# Designing a minibinder against the JetD C-terminal domain

The target is the Wadjet protein JetD C-terminal domain-containing protein from Corynebacterium.

Target sequence: MPPSHRWLASKVVLYWEDLDSYGLYILDTVRKYLPHTRSVLMDIDTARDHDALAVEEPNPSRFTPARLTSGEADALDYLRSHSAGGCLRIEQERIVFDYAVERLRGV

Starting binder: SMEEIEKLLKRVIKEVGGEVKYIEVDGNTVRLYDSKGRVLLEARALSDEKILLSSSSTIDPELLKKIIEFLKSQ

This is the structural model for those sequences.
């Protein structure tokens, strides 16, 4: 049988959203159904490089994701440990364009 | 074409549900919208082999599941 899923299943899938507890929860959900999804700028290096942009996440998730890379899991731990009982958020819109382009070209 | 996009929208509504009300195609980007005009999911072709997905930061995970399962079946 020829493949019938050529749009999504035949391509490298990249996911990018706000770096916070909810965004990583959604990434986990995407990976449940698209296991080889790679995140863009949702890892510990990104969190540390942009900590000056961090704000409090309004309604943080307490969900424990099972499908994060070590870098993504470390980012979540970092963002939670630097908030007083909640989680920090780094908005994707605030990441400098040149930084984002360099990462997208590498993937 | 607009005709192909309208056919796609009808299939999406039928299989995912009426939460998706509109589809916009703008060059290499497809956006799914809800009835309030909010973007539910955006898919951007970065190359012939790579797609960048992003979703609403408030998307219902069950809706996201349905959209992903629909896209995989295409």
């Amino acid at each position: 049988m020829p493949p019938s899923h050529r749009w999504l299943a035949s391509k490298v899938v990249l996911y990018w959203e706000d770096l916070d507890s909810y965004g990583l929860y959604i990434l986990d959900t995407v990976r449940k159904y698209l296991p080889h999804t790679r995140s863009v700028l949702m890892d510990i290096d990104t969190a540390r490089d942009h900590d000056a942009l961090a704000v409090e996440e309004p309604n943080p998730s307490r969900f424990t994701p099972a499908r994060l890379t070590s870098g993504e899991a470390d980012a979540l731990d970092y963002l939670r440990s630097h908030s007083a009982g909640g989680c920090l958020r780094i908005e994707q819109e605030r990441i400098v364009f040149d930084y984002a382009v360099e990462r997208l070209r590498g993937v | 074409s607009m005709e192909e996009i309208e056919k796609l929208l009808k299939r999406v509504i039928k299989e995912v549900g009426g939460e998706v009300k509109y589809i916009e195609v703008d060059g290499n980007t497809v956006r799914l919208y809800d009835s309030k005009g909010r973007v539910l999911l955006e898919a951007r072709a970065l190359s012939d082999e790579k797609i960048l997905l992003s979703s609403s930061s408030t998307i219902d995970p069950e809706l996201l599941k349905k959209i992903i399962e629909f896209l995989k079946s295409q």

All structures and outcomes here are computed predictions, and none has been confirmed by experiment.

## Step 1: L52→Q, P61→I, Q74→R

Binder strand residue L52 rests on target L14, helix residue P61 on target Y25, and terminal Q74 grazes target residues 4–7. Is this variant predicted to retain, exceed or fall short of the binding of the parent, the best design so far?

Result: It falls far short, so the parent stays. No reliable complex emerges. Polar glutamine may suit target L14 poorly, but no mutation is tested alone.

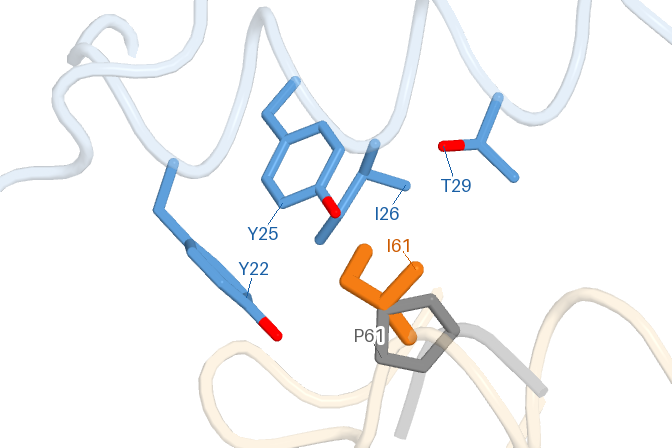
P61→I near target Y22, Y25 and I26, with the old side chain gray, the new one orange and target residues blue. Each close-up shows one of several predicted models, with close polar atoms joined by dashes; the text follows the consensus of the predictions, so the two can differ.

## Step 2: S54→T, I68→L

Strand residue S54 skims target Y15, W16 and E17; helix residue I68 lies against target V30, Y33 and L34. Does the variant clear the bar of matching the parent's predicted binding?

Result: Yes, and surpasses it, becoming the new parent. T54 hydrogen-bonds to the target W16 backbone, L68 trades target L34 for T29, and binder L52 gains target Y15, though binder S57 and K72 lose hydrogen bonds. Threonine's preference for strands or leucine's for helices could be responsible.

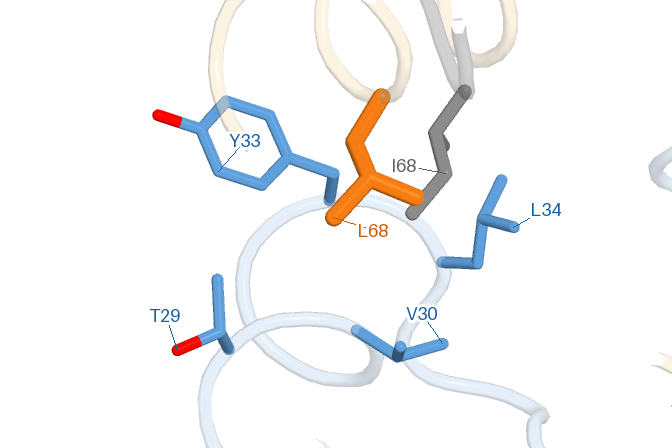
I68→L beside target T29, V30, Y33 and L34.

## Step 3: L8→M, D48→Y, L71→R

Binder L8, in the first helix, meets target W7. Loop residue D48 bonds through its backbone to target K11, and binder L71, in the second helix, brushes target L8. Would these mutations make predicted binding worse or better?

Result: Worse; the parent stays. M8 and Y48 keep those contacts, but the binder shifts and R71 lies against target M1, H5 and R6. Repulsion between the arginines may contribute.

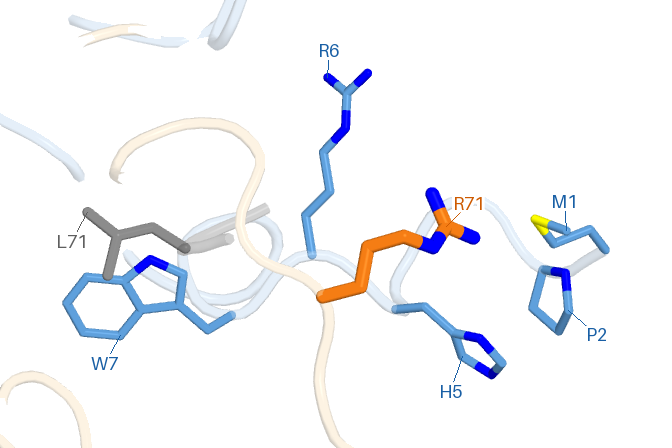
L71→R near target M1, H5 and R6, with the old binder laid onto the new pose.

## Step 4: I59→V, L71→V

The backbone of loop residue I59 hydrogen-bonds to target Y22, while L71 sits at the interface's edge. Do these mutations impair predicted binding?

Result: No, it is about the same, and the parent stays. V59 keeps the backbone bond and V71 remains peripheral, so the larger side chains seem dispensable.

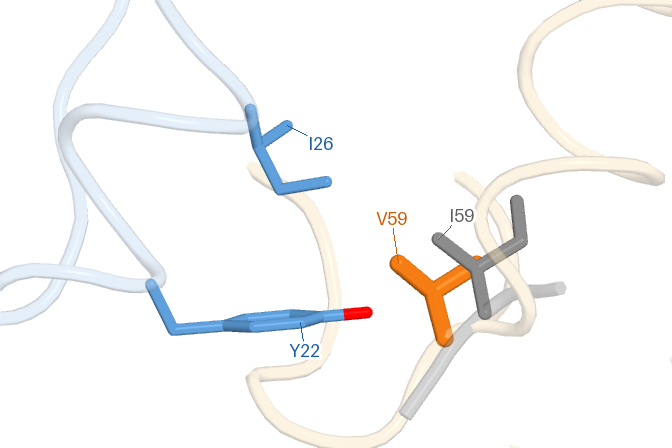
I59→V beside target Y22 and I26.

## Step 5: L8→W, E49→R, S73→F

Binder L8 touches target W7, loop residue E49 pairs backbones with target V12, and helix residue S73 has no regular partner. Is the parent's predicted binding retained, exceeded or missed?

Result: Missed by a wide margin; the parent stays. The model cannot place this binder with confidence. Tryptophan's bulk or a positive charge near target K11 may interfere.

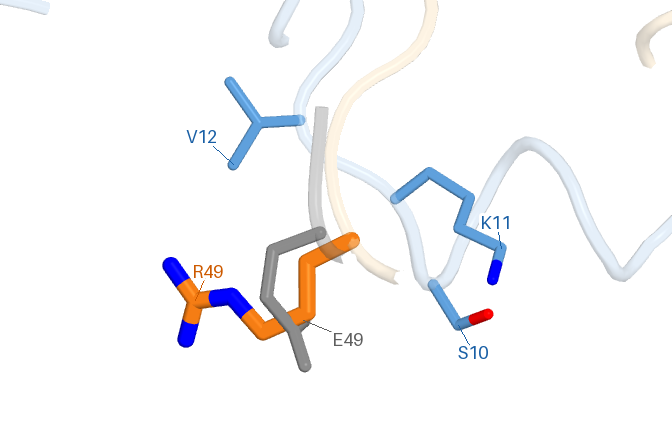
E49→R near target S10, K11 and V12.

## Step 6: E4→Y, L8→Y

Both first-helix residues lie against target W7, and E4 also hydrogen-bonds to it. Is the variant predicted to be at least as good as the parent?

Result: No, it falls short and is dropped. Both tyrosines touch target W7, and Y4 reaches target K11, but the hydrogen bond goes, as does binder L52's contact with target Y15. The added rings apparently cannot compensate.

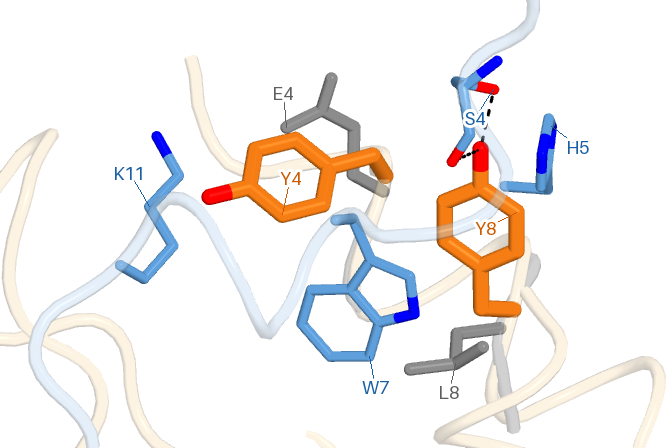
E4→Y and L8→Y near target W7 and K11.

## Step 7: D48→P, L53→M

D48 bonds through its backbone to target K11. Strand residue L53 covers target V13 and pairs backbones with target L14. Would predicted binding be worse or better?

Result: Neither; the parent stays. P48 keeps its bond, and M53 pairs with target L14 and W16 while losing V13. Preserved backbone bonding probably explains the tolerance.

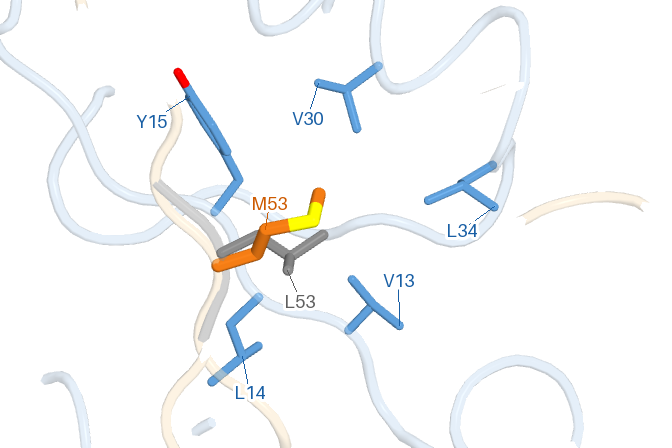
L53→M near target V13, L14 and Y15.

## Step 8: E4→L, L52→H, L68→M

E4 bonds to target W7, L52 covers target L14 and Y15, and L68 nestles among target T29, V30 and Y33. Is predicted binding impaired?

Result: Yes, severely, and the parent stays. No trustworthy binding mode is found. Three contact sites change together, so the cause is unresolved.

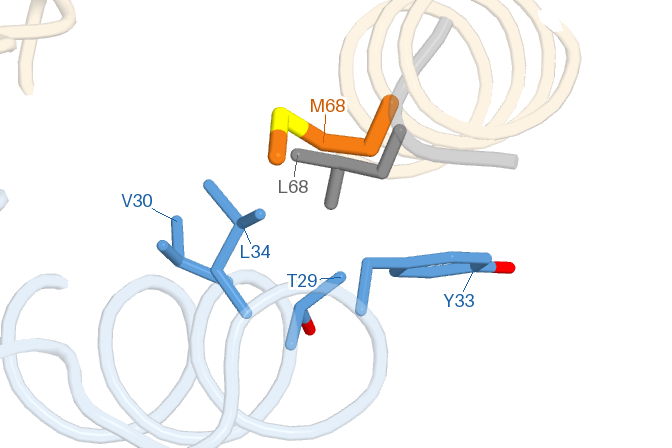
L68→M beside target T29, V30 and Y33.

## Step 9: S1→L, S56→M

Terminal S1 grazes target W7, and loop residue S56 has no consistent partner. Does the variant retain, exceed or fall short of the parent's predicted binding?

Result: It retains it; the parent stays. L1 reaches target W7 and K11, while M56 still finds no partner. Gains and losses elsewhere, including binder S55's lost bond to target Y15, may cancel.

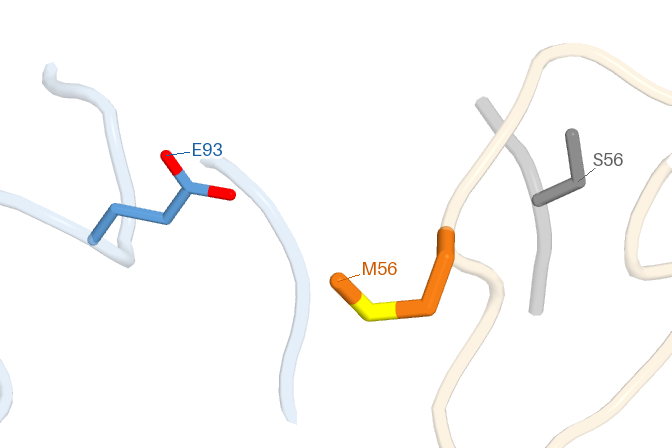
S56→M and target E93, with the old binder laid onto the new pose.

## Step 10: L52→I, L64→V, K65→E

L52 covers target L14 and Y15. In the second helix, L64 meets target I26, and K65 lies along target T29 and Y33. Does predicted binding reach the parent's level?

Result: No, it falls short, and the parent stays. E65 adds a salt bridge to target K32 and a hydrogen bond to target Y33, and V64 keeps its contact. However, I52 loses target Y15 and the first helix loses contacts with target W7, which may outweigh the polar gains.

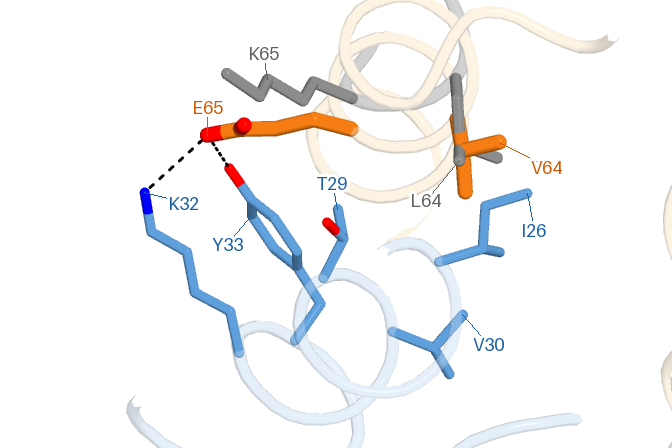
K65→E and L64→V near target I26, K32 and Y33.

## Step 11: L52→A, L71→V

L52 lies over target L14 and Y15, while L71 only skims target L8. Would shrinking both make predicted binding worse or better?

Result: Worse; the parent stays. A52 hardly reaches target L14. Since L71→V was tolerated in step 4, the lost hydrophobic cover at 52 is the likelier cause.

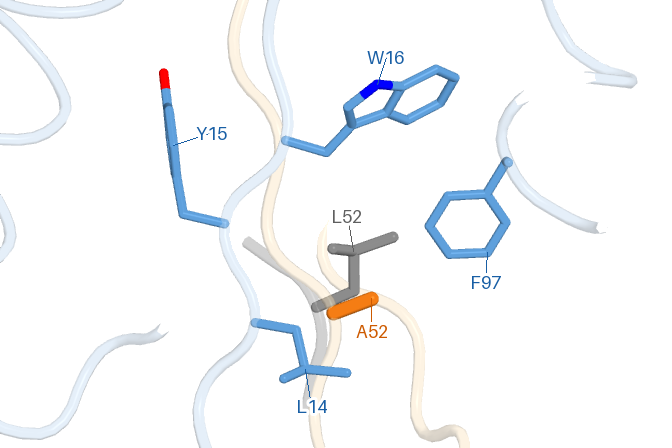
L52→A near target L14, Y15 and W16.

## Step 12: L53→N, L71→I

L53 sits against target V13 within the strand pairing, and L71 is peripheral. Do these mutations impair predicted binding?

Result: Yes, greatly; the parent stays. The complex is no longer reliably modelled. Methionine was tolerated at 53 and valine at 71, which points toward polar asparagine being unsuited to this hydrophobic spot.

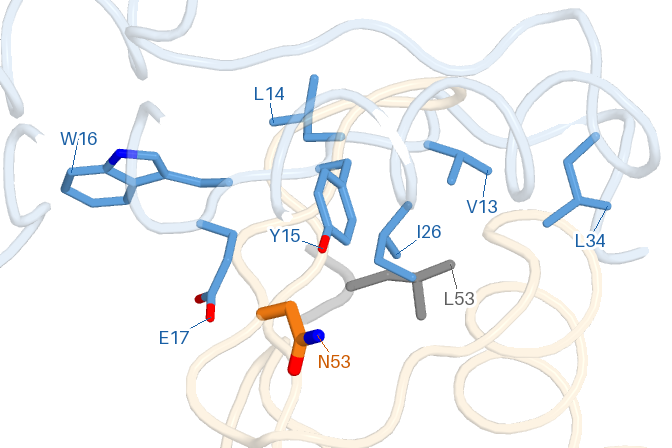
L53→N near target V13, L14 and Y15, with the variant laid onto the earlier design's pose.

## Step 13: L68→V, L71→F

L68 contacts T29, V30 and Y33 on the target helix, and L71 brushes target L8. Is the parent's predicted binding retained, exceeded or missed?

Result: Missed by far, with no dependable docking; the parent stays. Valine may underfill the site at 68, or phenylalanine may crowd 71.

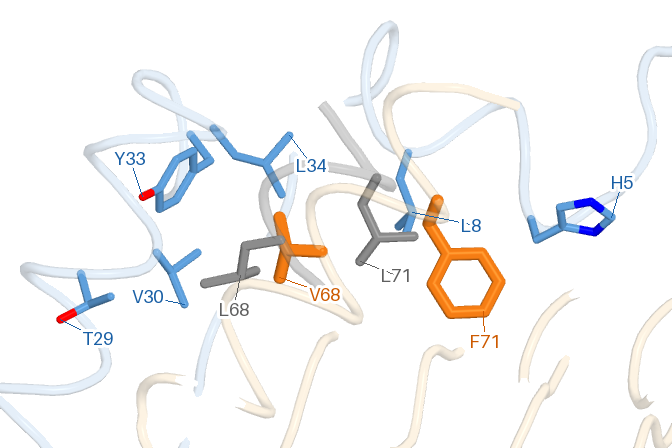
L68→V and L71→F near target L8, V30 and Y33.

## Step 14: I5→V, E49→R, Q74→N

First-helix I5 touches target W7, Q74 grazes it, and E49 pairs backbones with target V12. Is the variant predicted to match the parent at least?

Result: No, it falls far short and is dropped. The mutated residues keep their contacts, though binder E4 slips from target W7 and L52 from target Y15. These small changes hardly explain the drop. E49→R also appeared in step 5, making repulsion from target K11 a suspect.

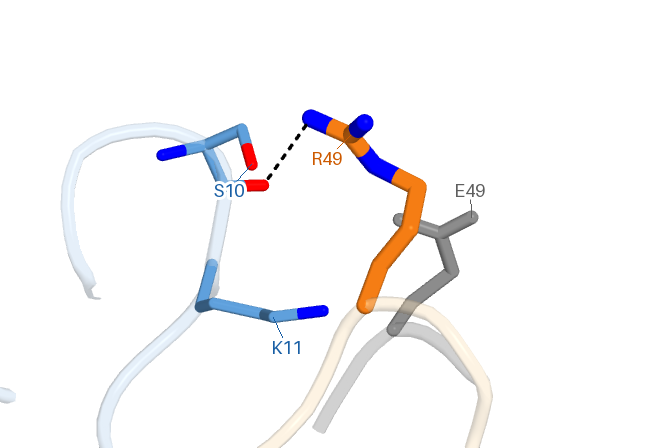
E49→R beside target S10 and K11.

## Step 15: P61→I, K72→R

Toward opposite ends of the second helix, P61 meets target Y25 and K72 meets target Y33. Would predicted binding be worse or better?

Result: Better, and this becomes the parent. Both keep their partners, and binder Q74 gains a backbone bond with target L8. The larger side chains may cover the tyrosines better, though neither is isolated. Isoleucine at 61 is evidently acceptable, so step 1's loss probably involved its companions.

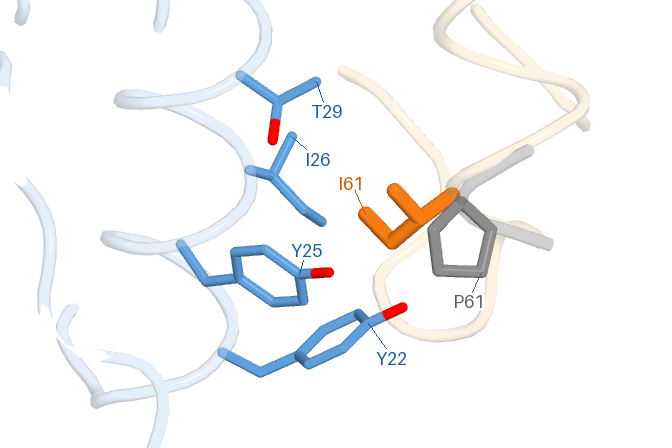
P61→I near target Y22, Y25 and I26.

## Step 16: I51→V, E69→K

Strand residue I51 touches target W7 and K11 and pairs backbones with target V12 and L14. Helix residue E69 lies against target Y33. Is predicted binding impaired?

Result: No, it is left intact; the parent stays. V51 loses target W7 but keeps the pairing, which seems to matter more. K69 still meets target Y33 despite the reversed charge.

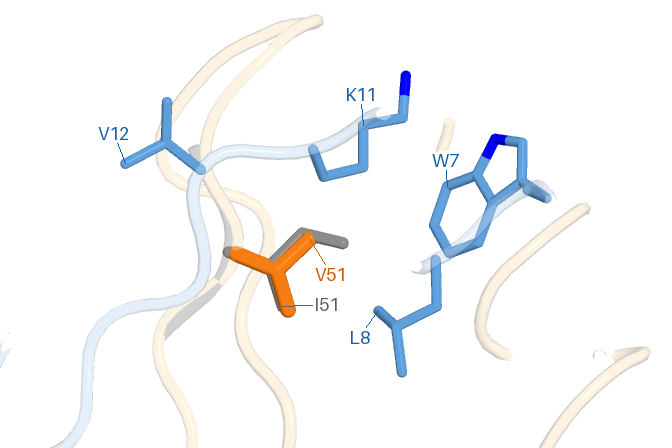
I51→V near target W7, K11 and V12.

## Step 17: S1→A, Q74→R

S1 skims target W7, and Q74 pairs backbones with target W7 and L8. Does the variant retain, exceed or fall short of the parent's predicted binding?

Result: It retains it; the parent stays. A1 settles on target W7, and R74 swaps its bonds for contact with target H5. Binder E49 gains a salt bridge to target K11, while E4 loses its bond to target W7. The chain ends appear forgiving.

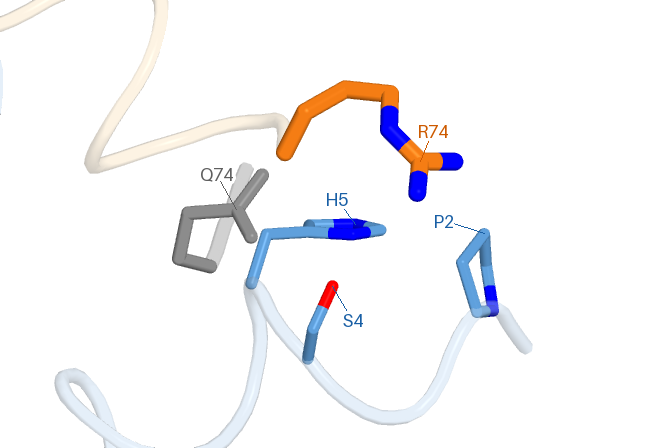
Q74→R near target P2, S4 and H5, with the old binder laid onto the new pose.

## Step 18: I51→V, S55→F, S56→A

I51 touches target W7 and K11, strand residue S55 hydrogen-bonds to target Y15, and S56 brushes target I26. Does predicted binding reach the parent's level?

Result: Yes, it matches it, though the parent stays. V51 again loses target W7, and A56 stays marginal. F55 lies against target Y15, I26 and V30, but hydrogen bonds to target Y15, W16 and Y22 disappear. The hydrophobic gain may simply offset them.

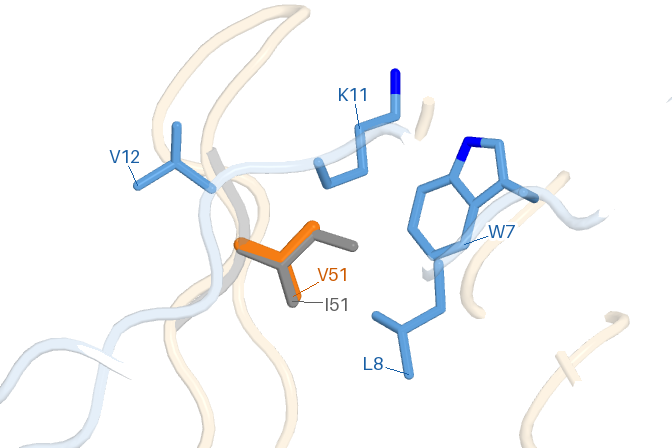
I51→V beside target W7, L8 and K11.

## Step 19: I5→F, I51→V, F70→V

In this parent I5 only grazes target W7, I51 touches target W7 and K11, and second-helix F70 has no regular partner. Would predicted binding be worse or better?

Result: Better, and all three are carried forward. F5 lies against target W7 and L8, V51 keeps the strand pairing, and V70 makes no lasting contact. Binder I59 and I61 gain target I26, and L64 gains target T29. F5 may fill space that V51 vacates, but the credit cannot be divided.

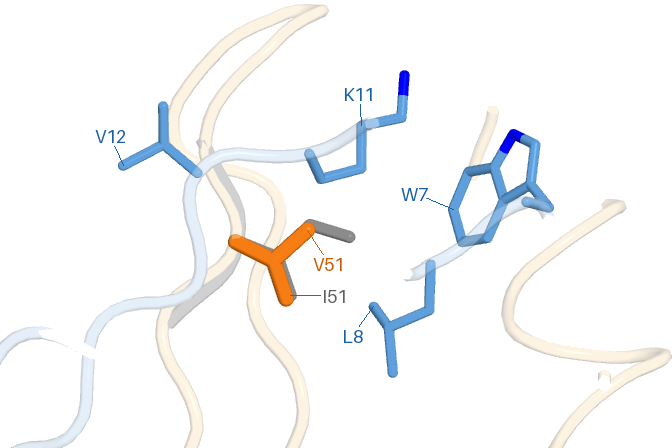
I51→V near target W7, L8, K11 and V12.

## The final design

The step 19 design is the best overall, with a confidently modelled interface and far better predicted binding than the start. It carries I5→F, I51→V, S54→T, P61→I, I68→L, F70→V and K72→R.

Final binder: SMEEFEKLLKRVIKEVGGEVKYIEVDGNTVRLYDSKGRVLLEARALSDEKVLLTSSSTIDIELLKKILEVLRSQ

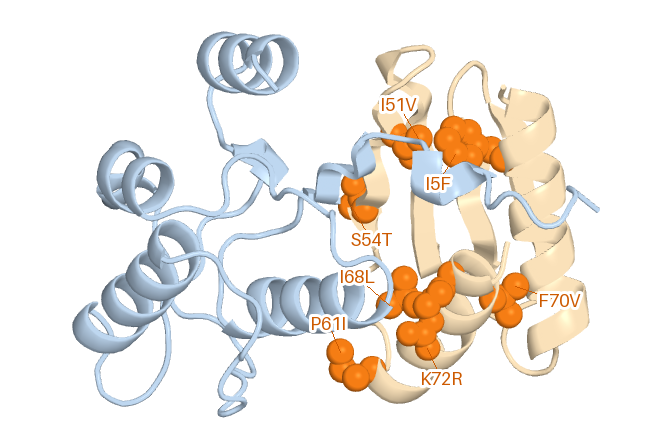
The final complex, with the target pale blue, the binder pale orange and side chains that differ from the start as orange spheres.

## What this target wants

The predictions favor a binder whose residues 49–54 pair with target V12–W16. They prefer leucine at 52, over target L14 and Y15, and a hydrophobic leucine or methionine at 53. Valine or isoleucine suits 51, and threonine at 54 can bond to the target W16 backbone.

Along the target helix from Y22 to Y33, they favor isoleucine at binder 61, leucine at 64 and 68, and long side chains at 65, 69 and 72 against target Y33. Around target W7, the best design uses binder E4's hydrogen bond and F5's ring. Binder positions 1 and 56 look permissive.

The predictions disfavor polar residues at binder 52 or 53, alanine at 52, arginine at 49, valine or methionine at 68, replacing binder L8, and arginine or phenylalanine at 71. Each was tried only alongside other mutations, so these warnings remain inferences.